# Design review: a minibinder against a Sphingomonas lacunae M67 family metallopeptidase

The surface covered on this M67 family metallopeptidase from Sphingomonas lacunae centred on one helix, with nonpolar side chains at one end and a glutamate and two arginines toward the other. Neighbouring loops added acidic residues and a run of alanines. A 63-residue minibinder lay across this surface with its second and third helices.

Target sequence: MAVRISRAVLEAIISDASTTPTVERCGLLLGSADHVTAWLSVANVHPEPDQHFELDPATLIAVERAARQGHGPGVAGHYHSHPKGSAVPSLADAEAAAPDGRLWLMTAQGECRLWRSVAAMPLANDGTGALWLSRFVEEEIDVTD

Starting binder sequence: RRIRFDLARITREDLERLSPEEFFQLVDQFLDDPGPDEELFRAITDVILHGNVEGLWRYLRRR

This is the structural model for those sequences.
């Protein structure tokens, strides 16, 4: 099922990724599981930000608590940029992902692609090169104006 | 409705079975205590983002 995201949010995330184009930018997707209505840039506190991201824990906790108290939007998922890659999950992303169906928006080279984390699929030995991609299902973005 | 957890008696299985609301009540209980604690915050986010209770379980055992 497609996920609704406004063009303005997608353009803002692409723009955010461009502010420090040699490091991974990251942040939150706000709204519901099928309708992302807002975004929030969050500091990448990983010690190696050119190849990894870690959302600032205090910020994530605060936003999640506010949402559950009715003082803010829900957290639908998060985004991060791939400075030197494509908008496709990496092995590190797959190792980190909970099988919880949360949204992972990845941006690279001015492109956004949207994924959901899922439980690992059975091993495929039929010539596929990217078994870690079975931790993710790509979602269609319904871009709204 | 607030739940107060007995931190000395919580098992690893208890942590794995918490509903999201119960988990955030546990988080609230930690944050009522004084002082920021980077290890605690990262352990909490490992549960939120990765479904991994190991860091939080280790944190509780040291207390």
């Amino acid at each position: 099922m497609a996920v609704r995201i406004s063009r303005a949010v997608l353009e803002a995330i692409i723009s955010d990724a461009s502010t420090t184009p040699t490091v991974e930018r990251c942040g939150l997707l706000l709204g519901s599981a099928d309708h992302v209505t807002a975004w929030l840039s969050v500091a990448n506190v990983h010690p190696e930000p050119d190849q990894h991201f870690e959302l600032d824990p205090a910020t994530l906790i605060a936003v999640e608590r506010a949402a559950r108290q009715g003082h803010g939007p829900g957290v639908a998922g998060h985004y991060h940029s791939h400075p030197k890659g494509s908008a496709v999950p990496s092995l590190a992303d797959a190792e980190a992902a909970a099988p919880d169906g949360r949204l992972w928006l990845m941006t690279a080279q001015g492109e956004c692609r949207l994924w959901r984390s899922v439980a690992a699929m059975p091993l495929a030995n039929d010539g596929t090169g990217a078994l870690w991609l079975s931790r993710f299902v790509e979602e269609e973005i319904d871009v709204t104006d | 409705r607030r739940i107060r957890f007995d931190l000395a008696r919580i098992t690893r299985e208890d942590l794995e079975r918490l509903s999201p609301e119960e988990f955030f009540q546990l988080v609230d209980q930690f944050l009522d205590d004084p002082g920021p604690d980077e290890e605690l915050f990262r352990a909490i986010t490992d549960v939120i983002l990765h479904g991994n209770v190991e860091g939080l379980w280790r944190y509780l055992r040291r207390r």

Every structure and every effect on binding described here came from computation, not experiment. Each step was made on the working design, the best sequence up to that point, and judged against it.

## The target helix and its charged flanks

In step 1, the sequence containing Ile44Trp was predicted to bind more loosely. Both side chains, on the binder's third helix, rested against target Ile61, and binder Phe41 gained a contact with target Pro57. The contacts did not explain the loss, though the rigid indole may have been too bulky here.

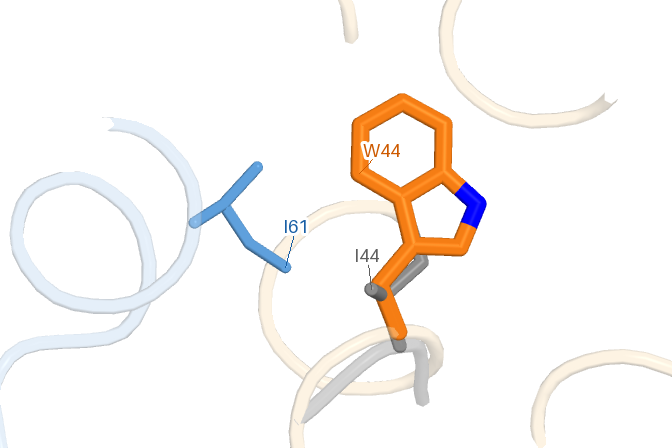
Ile44Trp beside target Ile61, with the old side chain in gray, the new one in orange and the target in blue. These views use one predicted model apiece and draw its polar contacts as dashes; the text goes by what most predictions agree on, which may be fewer bonds.

The computed binding call for step 2, Phe24Pro, was a large loss. From the second helix, phenylalanine had lain against target Glu64, Arg65 and Arg68, whereas the variant could not be placed reliably. Proline removed that broad surface and may also have distorted the helix.

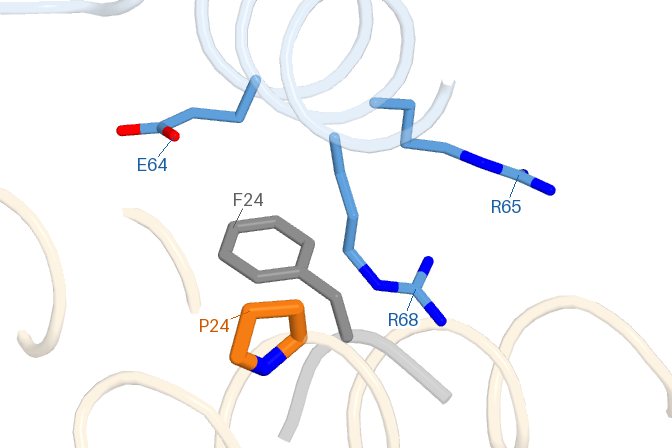
Phe24Pro with target Glu64, Arg65 and Arg68.

Edited by Arg42Gln in step 3, the binder was expected to bind far less strongly. The arginine, on the third helix, had formed a salt bridge with target Glu54, and no dependable pose emerged without it. Glutamine is polar but neutral, so the missing charge was a likely cause.

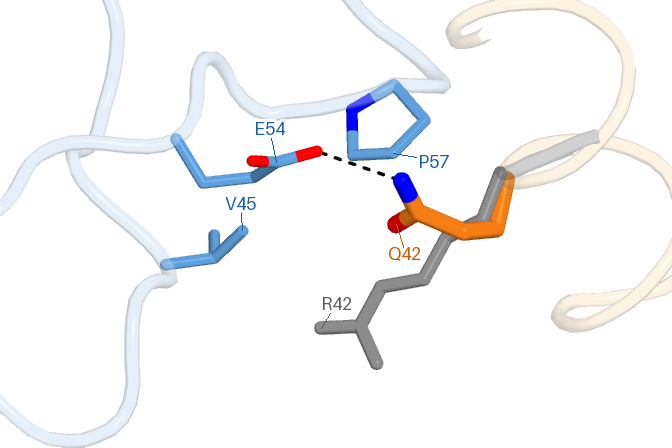
Arg42Gln with target Val45, Glu54 and Pro57.

The step 4 sequence, containing Phe24Gln, was modelled as binding much more loosely, and its position on the target was uncertain. Glutamine suits a helix, which suggested that losing the ring against target Glu64, Arg65 and Arg68 was costly even without proline's backbone strain.

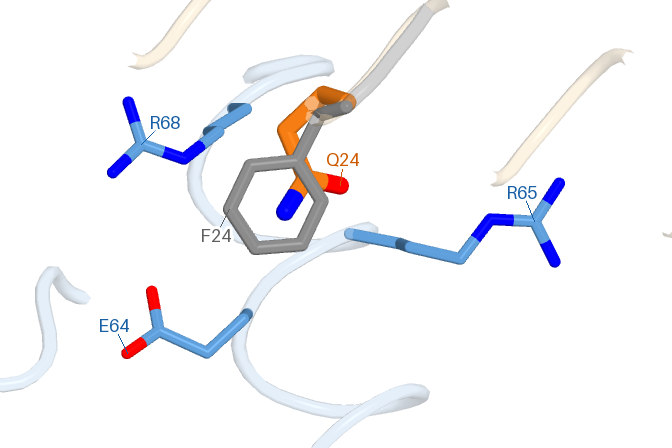
Phe24Gln laid onto the earlier design's pose, beside target Glu64, Arg65 and Arg68.

For Phe41Ala, Thr45Val and His50Asp in step 5, the prediction was a large loss, with no trustworthy pose. Binder Phe41 had covered target Ala58 and Ile61, Thr45 had met target Pro57, Leu60 and Ile61, and His50 had hydrogen-bonded to the backbone of target Ala96. The effects of these third-helix changes could not be separated, and the starting sequence remained the working design.

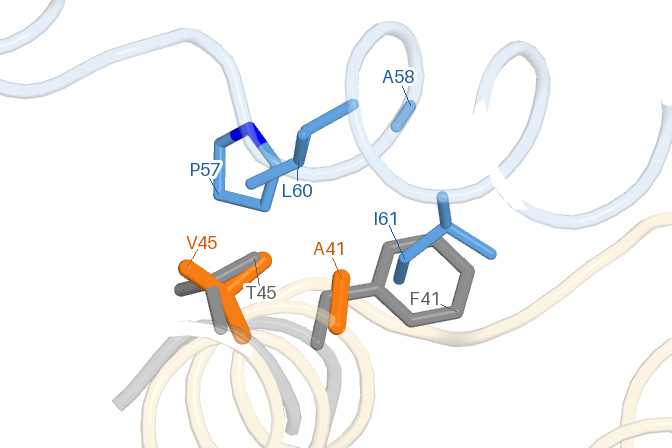
Thr45Val and Phe41Ala with target Pro57, Ala58, Leu60 and Ile61.

## The arginine end of the target helix

With Glu21Asp, Phe24Trp and Glu38Gln in step 6, the binder was expected to bind more strongly, and it became the working design. Asp21 formed a salt bridge with target Arg68, which glutamate had only grazed. Trp24 kept the contacts with target Glu64, Arg65 and Arg68, offering a wider ring to their long side chains, and Gln38 came just within reach of target Pro57. Any of the three could have contributed.

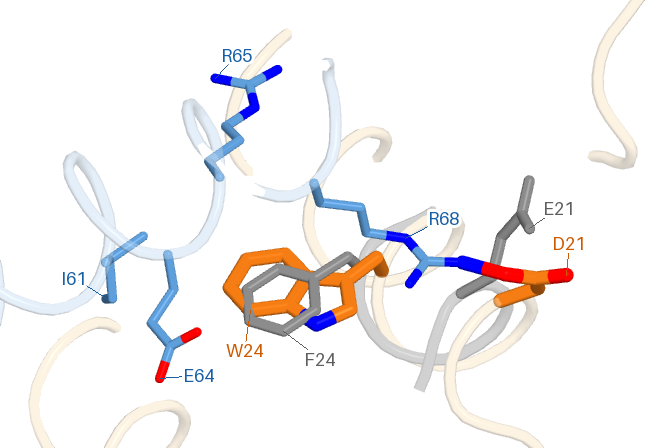
Phe24Trp and Glu21Asp with target Ile61, Glu64, Arg65 and Arg68.

In step 7, the sequence containing Asp21Gln, Leu31Gly and Gly51Val was predicted to bind far more loosely and had no reliable placement. It gave up the charge facing target Arg68 and the leucine against target Arg65, while adding bulk to a binder loop near target Ala98. Moving glycine into a helix and out of a loop may also have unsettled the fold.

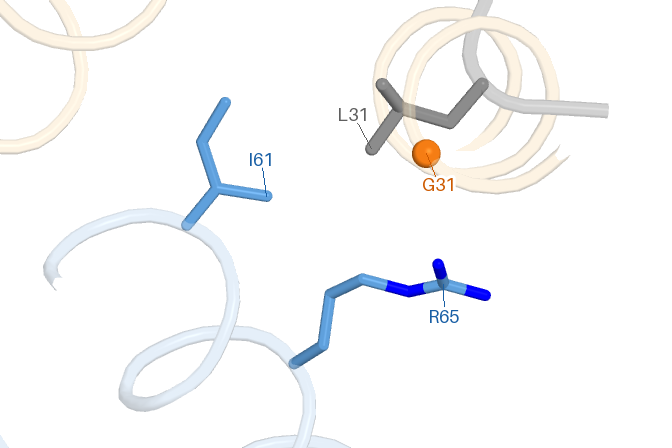
Leu31Gly with target Ile61 and Arg65.

## The nonpolar patch and its edges

The computed call for Pro20Val, Phe41Ala and His50Glu in step 8 was a loss. Val20 made fuller contact with target Arg68, but Ala41 only brushed target Pro57 and Ile61, where the ring had covered Ala58 and Ile61. Glu50 still touched target Ala96, without the hydrogen bond. Reduced nonpolar coverage was one plausible cause.

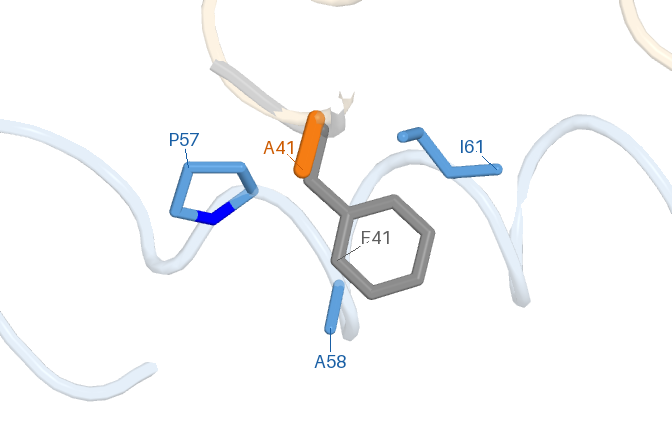
Phe41Ala with target Pro57, Ala58 and Ile61.

Given Asp32Tyr, Phe41Ile and Ile44Tyr in step 9, the binder was expected to bind much less strongly, and no credible pose was found. Asp32 had been marginal to target Arg65, while both other positions had pressed on target Ile61. The result fitted a poor tolerance for rings at binder position 44 without isolating it.

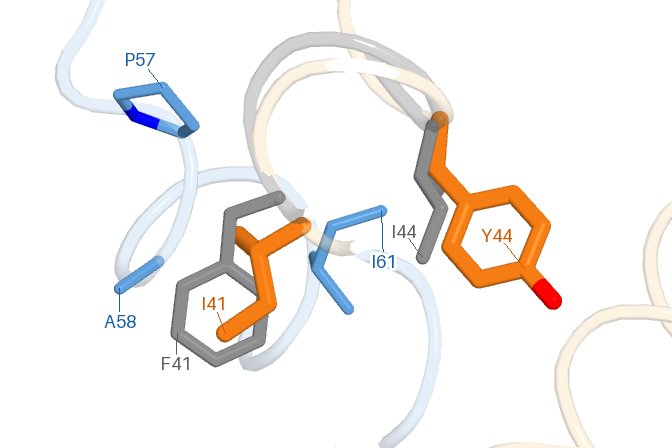
Phe41Ile and Ile44Tyr with target Pro57, Ala58 and Ile61.

The sequence containing Leu49Ile, in step 10, bound more loosely in the prediction. Late in the third helix, leucine had touched target Leu55 and Leu60. Isoleucine kept Leu60, lost Leu55 and gained a hydrogen bond between its backbone and that of target Ala98. Branching close to the backbone may have fitted this spot less well.

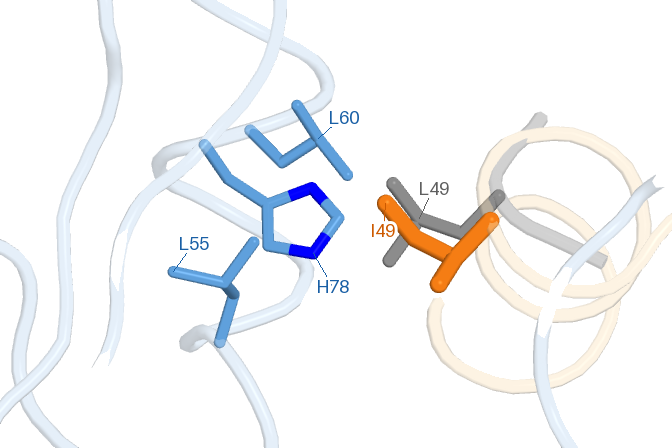
Leu49Ile with target Leu55, Leu60 and His78.

The predicted call for Leu31Ile, Arg42Val and Leu49Thr in step 11 was a large loss, and the pose was unresolved. The leucines had contacted target Arg65, Leu55 and Leu60. Valine could not replace the salt bridge to target Glu54, which step 3 suggested might be explanation enough.

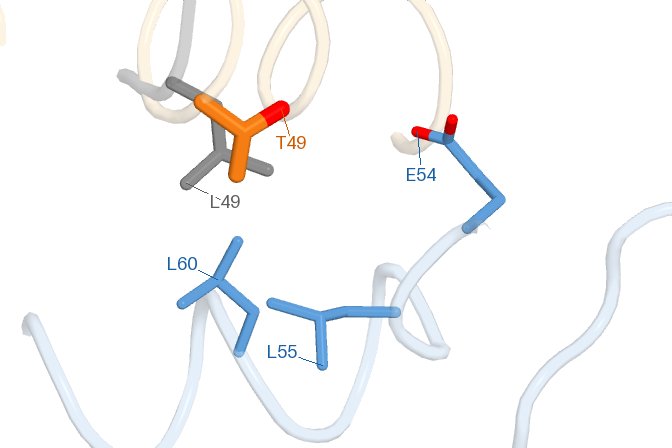
Leu49Thr with target Glu54, Leu55 and Leu60.

Edited by Thr45Val alone in step 12, the binder was expected to bind more strongly, and the substitution was kept. Valine met the same target residues, Pro57, Leu60 and Ile61, with a methyl in place of a hydroxyl, probably a better match for this nonpolar patch. Binder Arg42 gained contact with target Pro57, while Leu49 lost target Leu55. The loss in step 5 therefore probably arose from the accompanying substitutions.

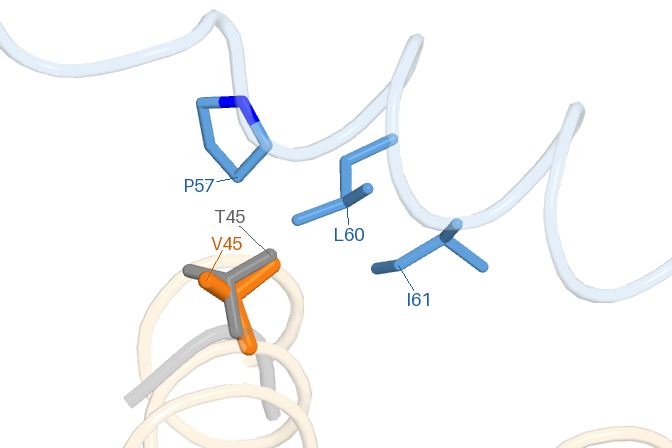
Thr45Val with target Pro57, Leu60 and Ile61.

In step 13, the sequence containing Asp21Glu, Asp28Glu and Phe41Ile was predicted to bind much more loosely. Glu28 preserved a salt bridge with target Arg65, and Glu21 skimmed target Arg68, which Asp21 had not steadily contacted in the latest working design. Ile41 kept target Pro57 and Ile61 but lost Ala58, and binder Arg42 came away from Pro57. Removal of the ring was a likely but unproven cause.

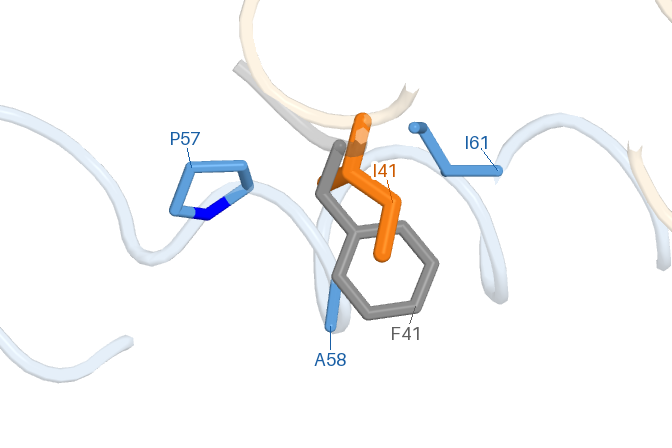
Phe41Ile with target Pro57, Ala58 and Ile61.

The computed call for Leu31Tyr, Ile44Met and Leu49Arg in step 14 was a gain, and all three were carried forward. Tyr31 stayed against target Arg65 and Met44 against target Ile61, while Arg49 only lightly met target Leu60, Ala98 and Asp100. Elsewhere, binder Trp24 reached target Ile61, Gln38 engaged target Pro57 and hydrogen-bonded to target Asp56, and His50 no longer rested on target Ala96. Flexible methionine may have helped the helices settle, but no substitution was isolated.

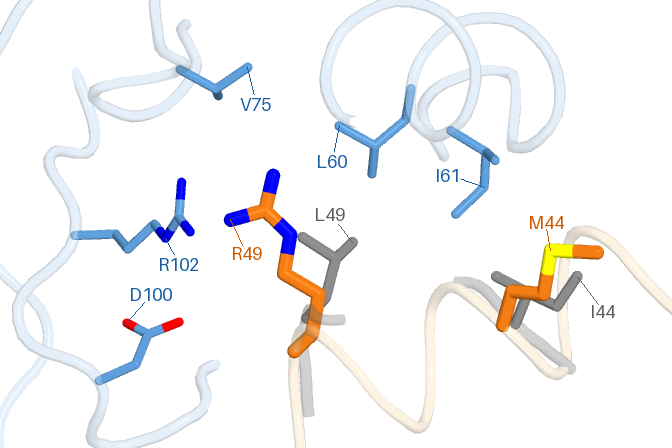
Leu49Arg and Ile44Met with target Leu60, Ile61, Val75, Asp100 and Arg102.

## The periphery and the alanine loop

With Ile3Arg, Glu13Ala and Pro34Gly in step 15, the binder was expected to bind more strongly and became the working design. These positions, in two loops and the first helix, had no steady contact with the target before or after, so the contacts left the gain unexplained.

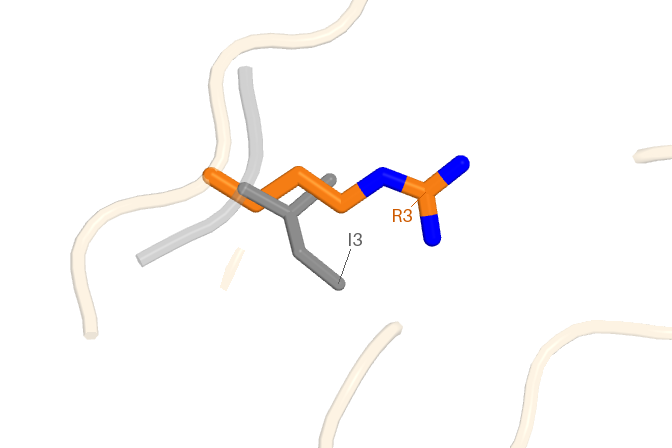
Ile3Arg, with no target residue close enough to be drawn.

The step 16 sequence, containing His50Met, was predicted to bind about as tightly, and histidine was retained. By then the histidine lay against target Ala98, as did the methionine, suggesting that this contact did not depend on the imidazole.

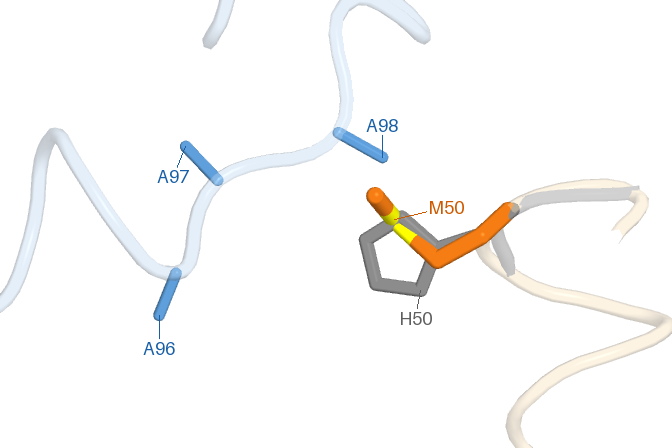
His50Met with target Ala96, Ala97 and Ala98.

## Along the face of the target helix

For Tyr31His, Gln38Asn and Phe41Asn in step 17, the computed call was a loss. His31 held the contact with target Arg65, joined by binder Val27. The shorter Asn38 no longer reached target Pro57, and Asn41 kept target Pro57 and Ala58 but lost Ile61. Thinner coverage of the nonpolar patch offered a reasonable explanation.

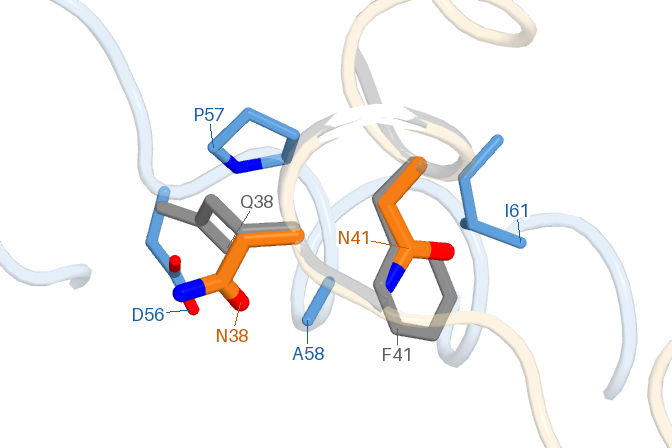
Phe41Asn and Gln38Asn with target Asp56, Pro57, Ala58 and Ile61.

Edited by Trp24Ile, Val27Ile and Tyr31Leu in step 18, the binder was expected to bind far less strongly. Ile24 retained target Arg65 and Arg68 but lost Ile61 and Glu64. Ile27 sat more fully against target Ile61 and Arg65, and Leu31 still met Arg65. Those contacts apparently could not make up for the missing aromatic rings.

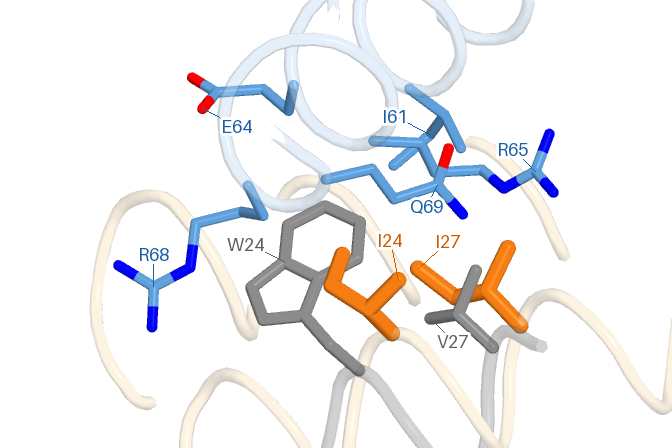
Trp24Ile and Val27Ile with target Ile61, Glu64, Arg65, Arg68 and Gln69.

In step 19, the sequence containing Pro20Val was modelled as binding with roughly unchanged tightness and was not adopted. Either residue, early in the second helix, only grazed target Arg68, consistent with a peripheral role. Binder Arg2 also came near the like-charged target Arg65, with no evident net cost.

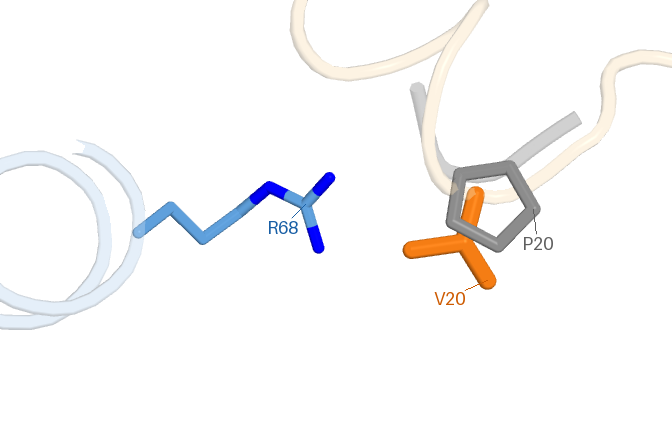
Pro20Val with target Arg68.

## The interface as a whole

The best design was the one from step 15, carrying Ile3Arg, Glu13Ala, Glu21Asp, Phe24Trp, Leu31Tyr, Pro34Gly, Glu38Gln, Ile44Met, Thr45Val and Leu49Arg. It was predicted to bind far more strongly than the starting sequence, with a confidently modelled interface.

Final binder sequence: RRRRFDLARITRADLERLSPDEFWQLVDQFYDDGGPDQELFRAMVDVIRHGNVEGLWRYLRRR

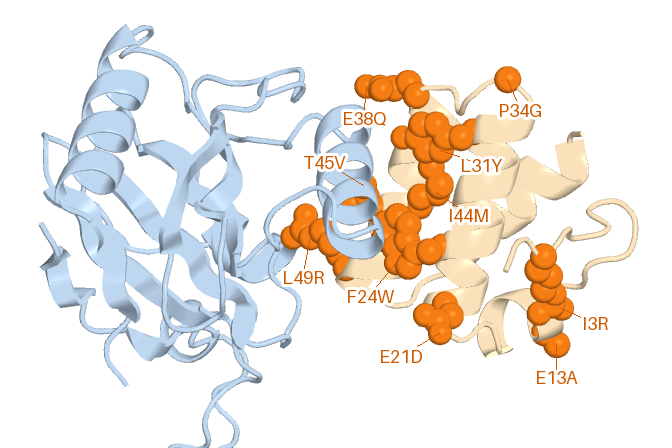
The final complex, with the target in pale blue, the binder in pale orange and side chains that differ from the start as orange spheres.

The predictions favored two aromatic anchors on the binder: tryptophan or phenylalanine at position 24 against target Glu64, Arg65 and Arg68, and phenylalanine at 41 over target Pro57, Ala58 and Ile61. Every replacement of Phe41 fared worse, although none was tested alone. They also favored valine over threonine at binder position 45, and arginine at 42 opposite target Glu54.

Around that core, the preferred design placed Asp28 and Tyr31 against target Arg65, Met44 against target Ile61, Gln38 against target Pro57 and the untested Ile48 against target Glu64. Binder Asp21 paired with target Arg68, though not in every model, and positions 20 and 50 tolerated valine and methionine respectively. The predictions argued against removing either anchor ring, neutralizing position 42, putting a bulky ring at 44, or using a side chain branched near the backbone at 49.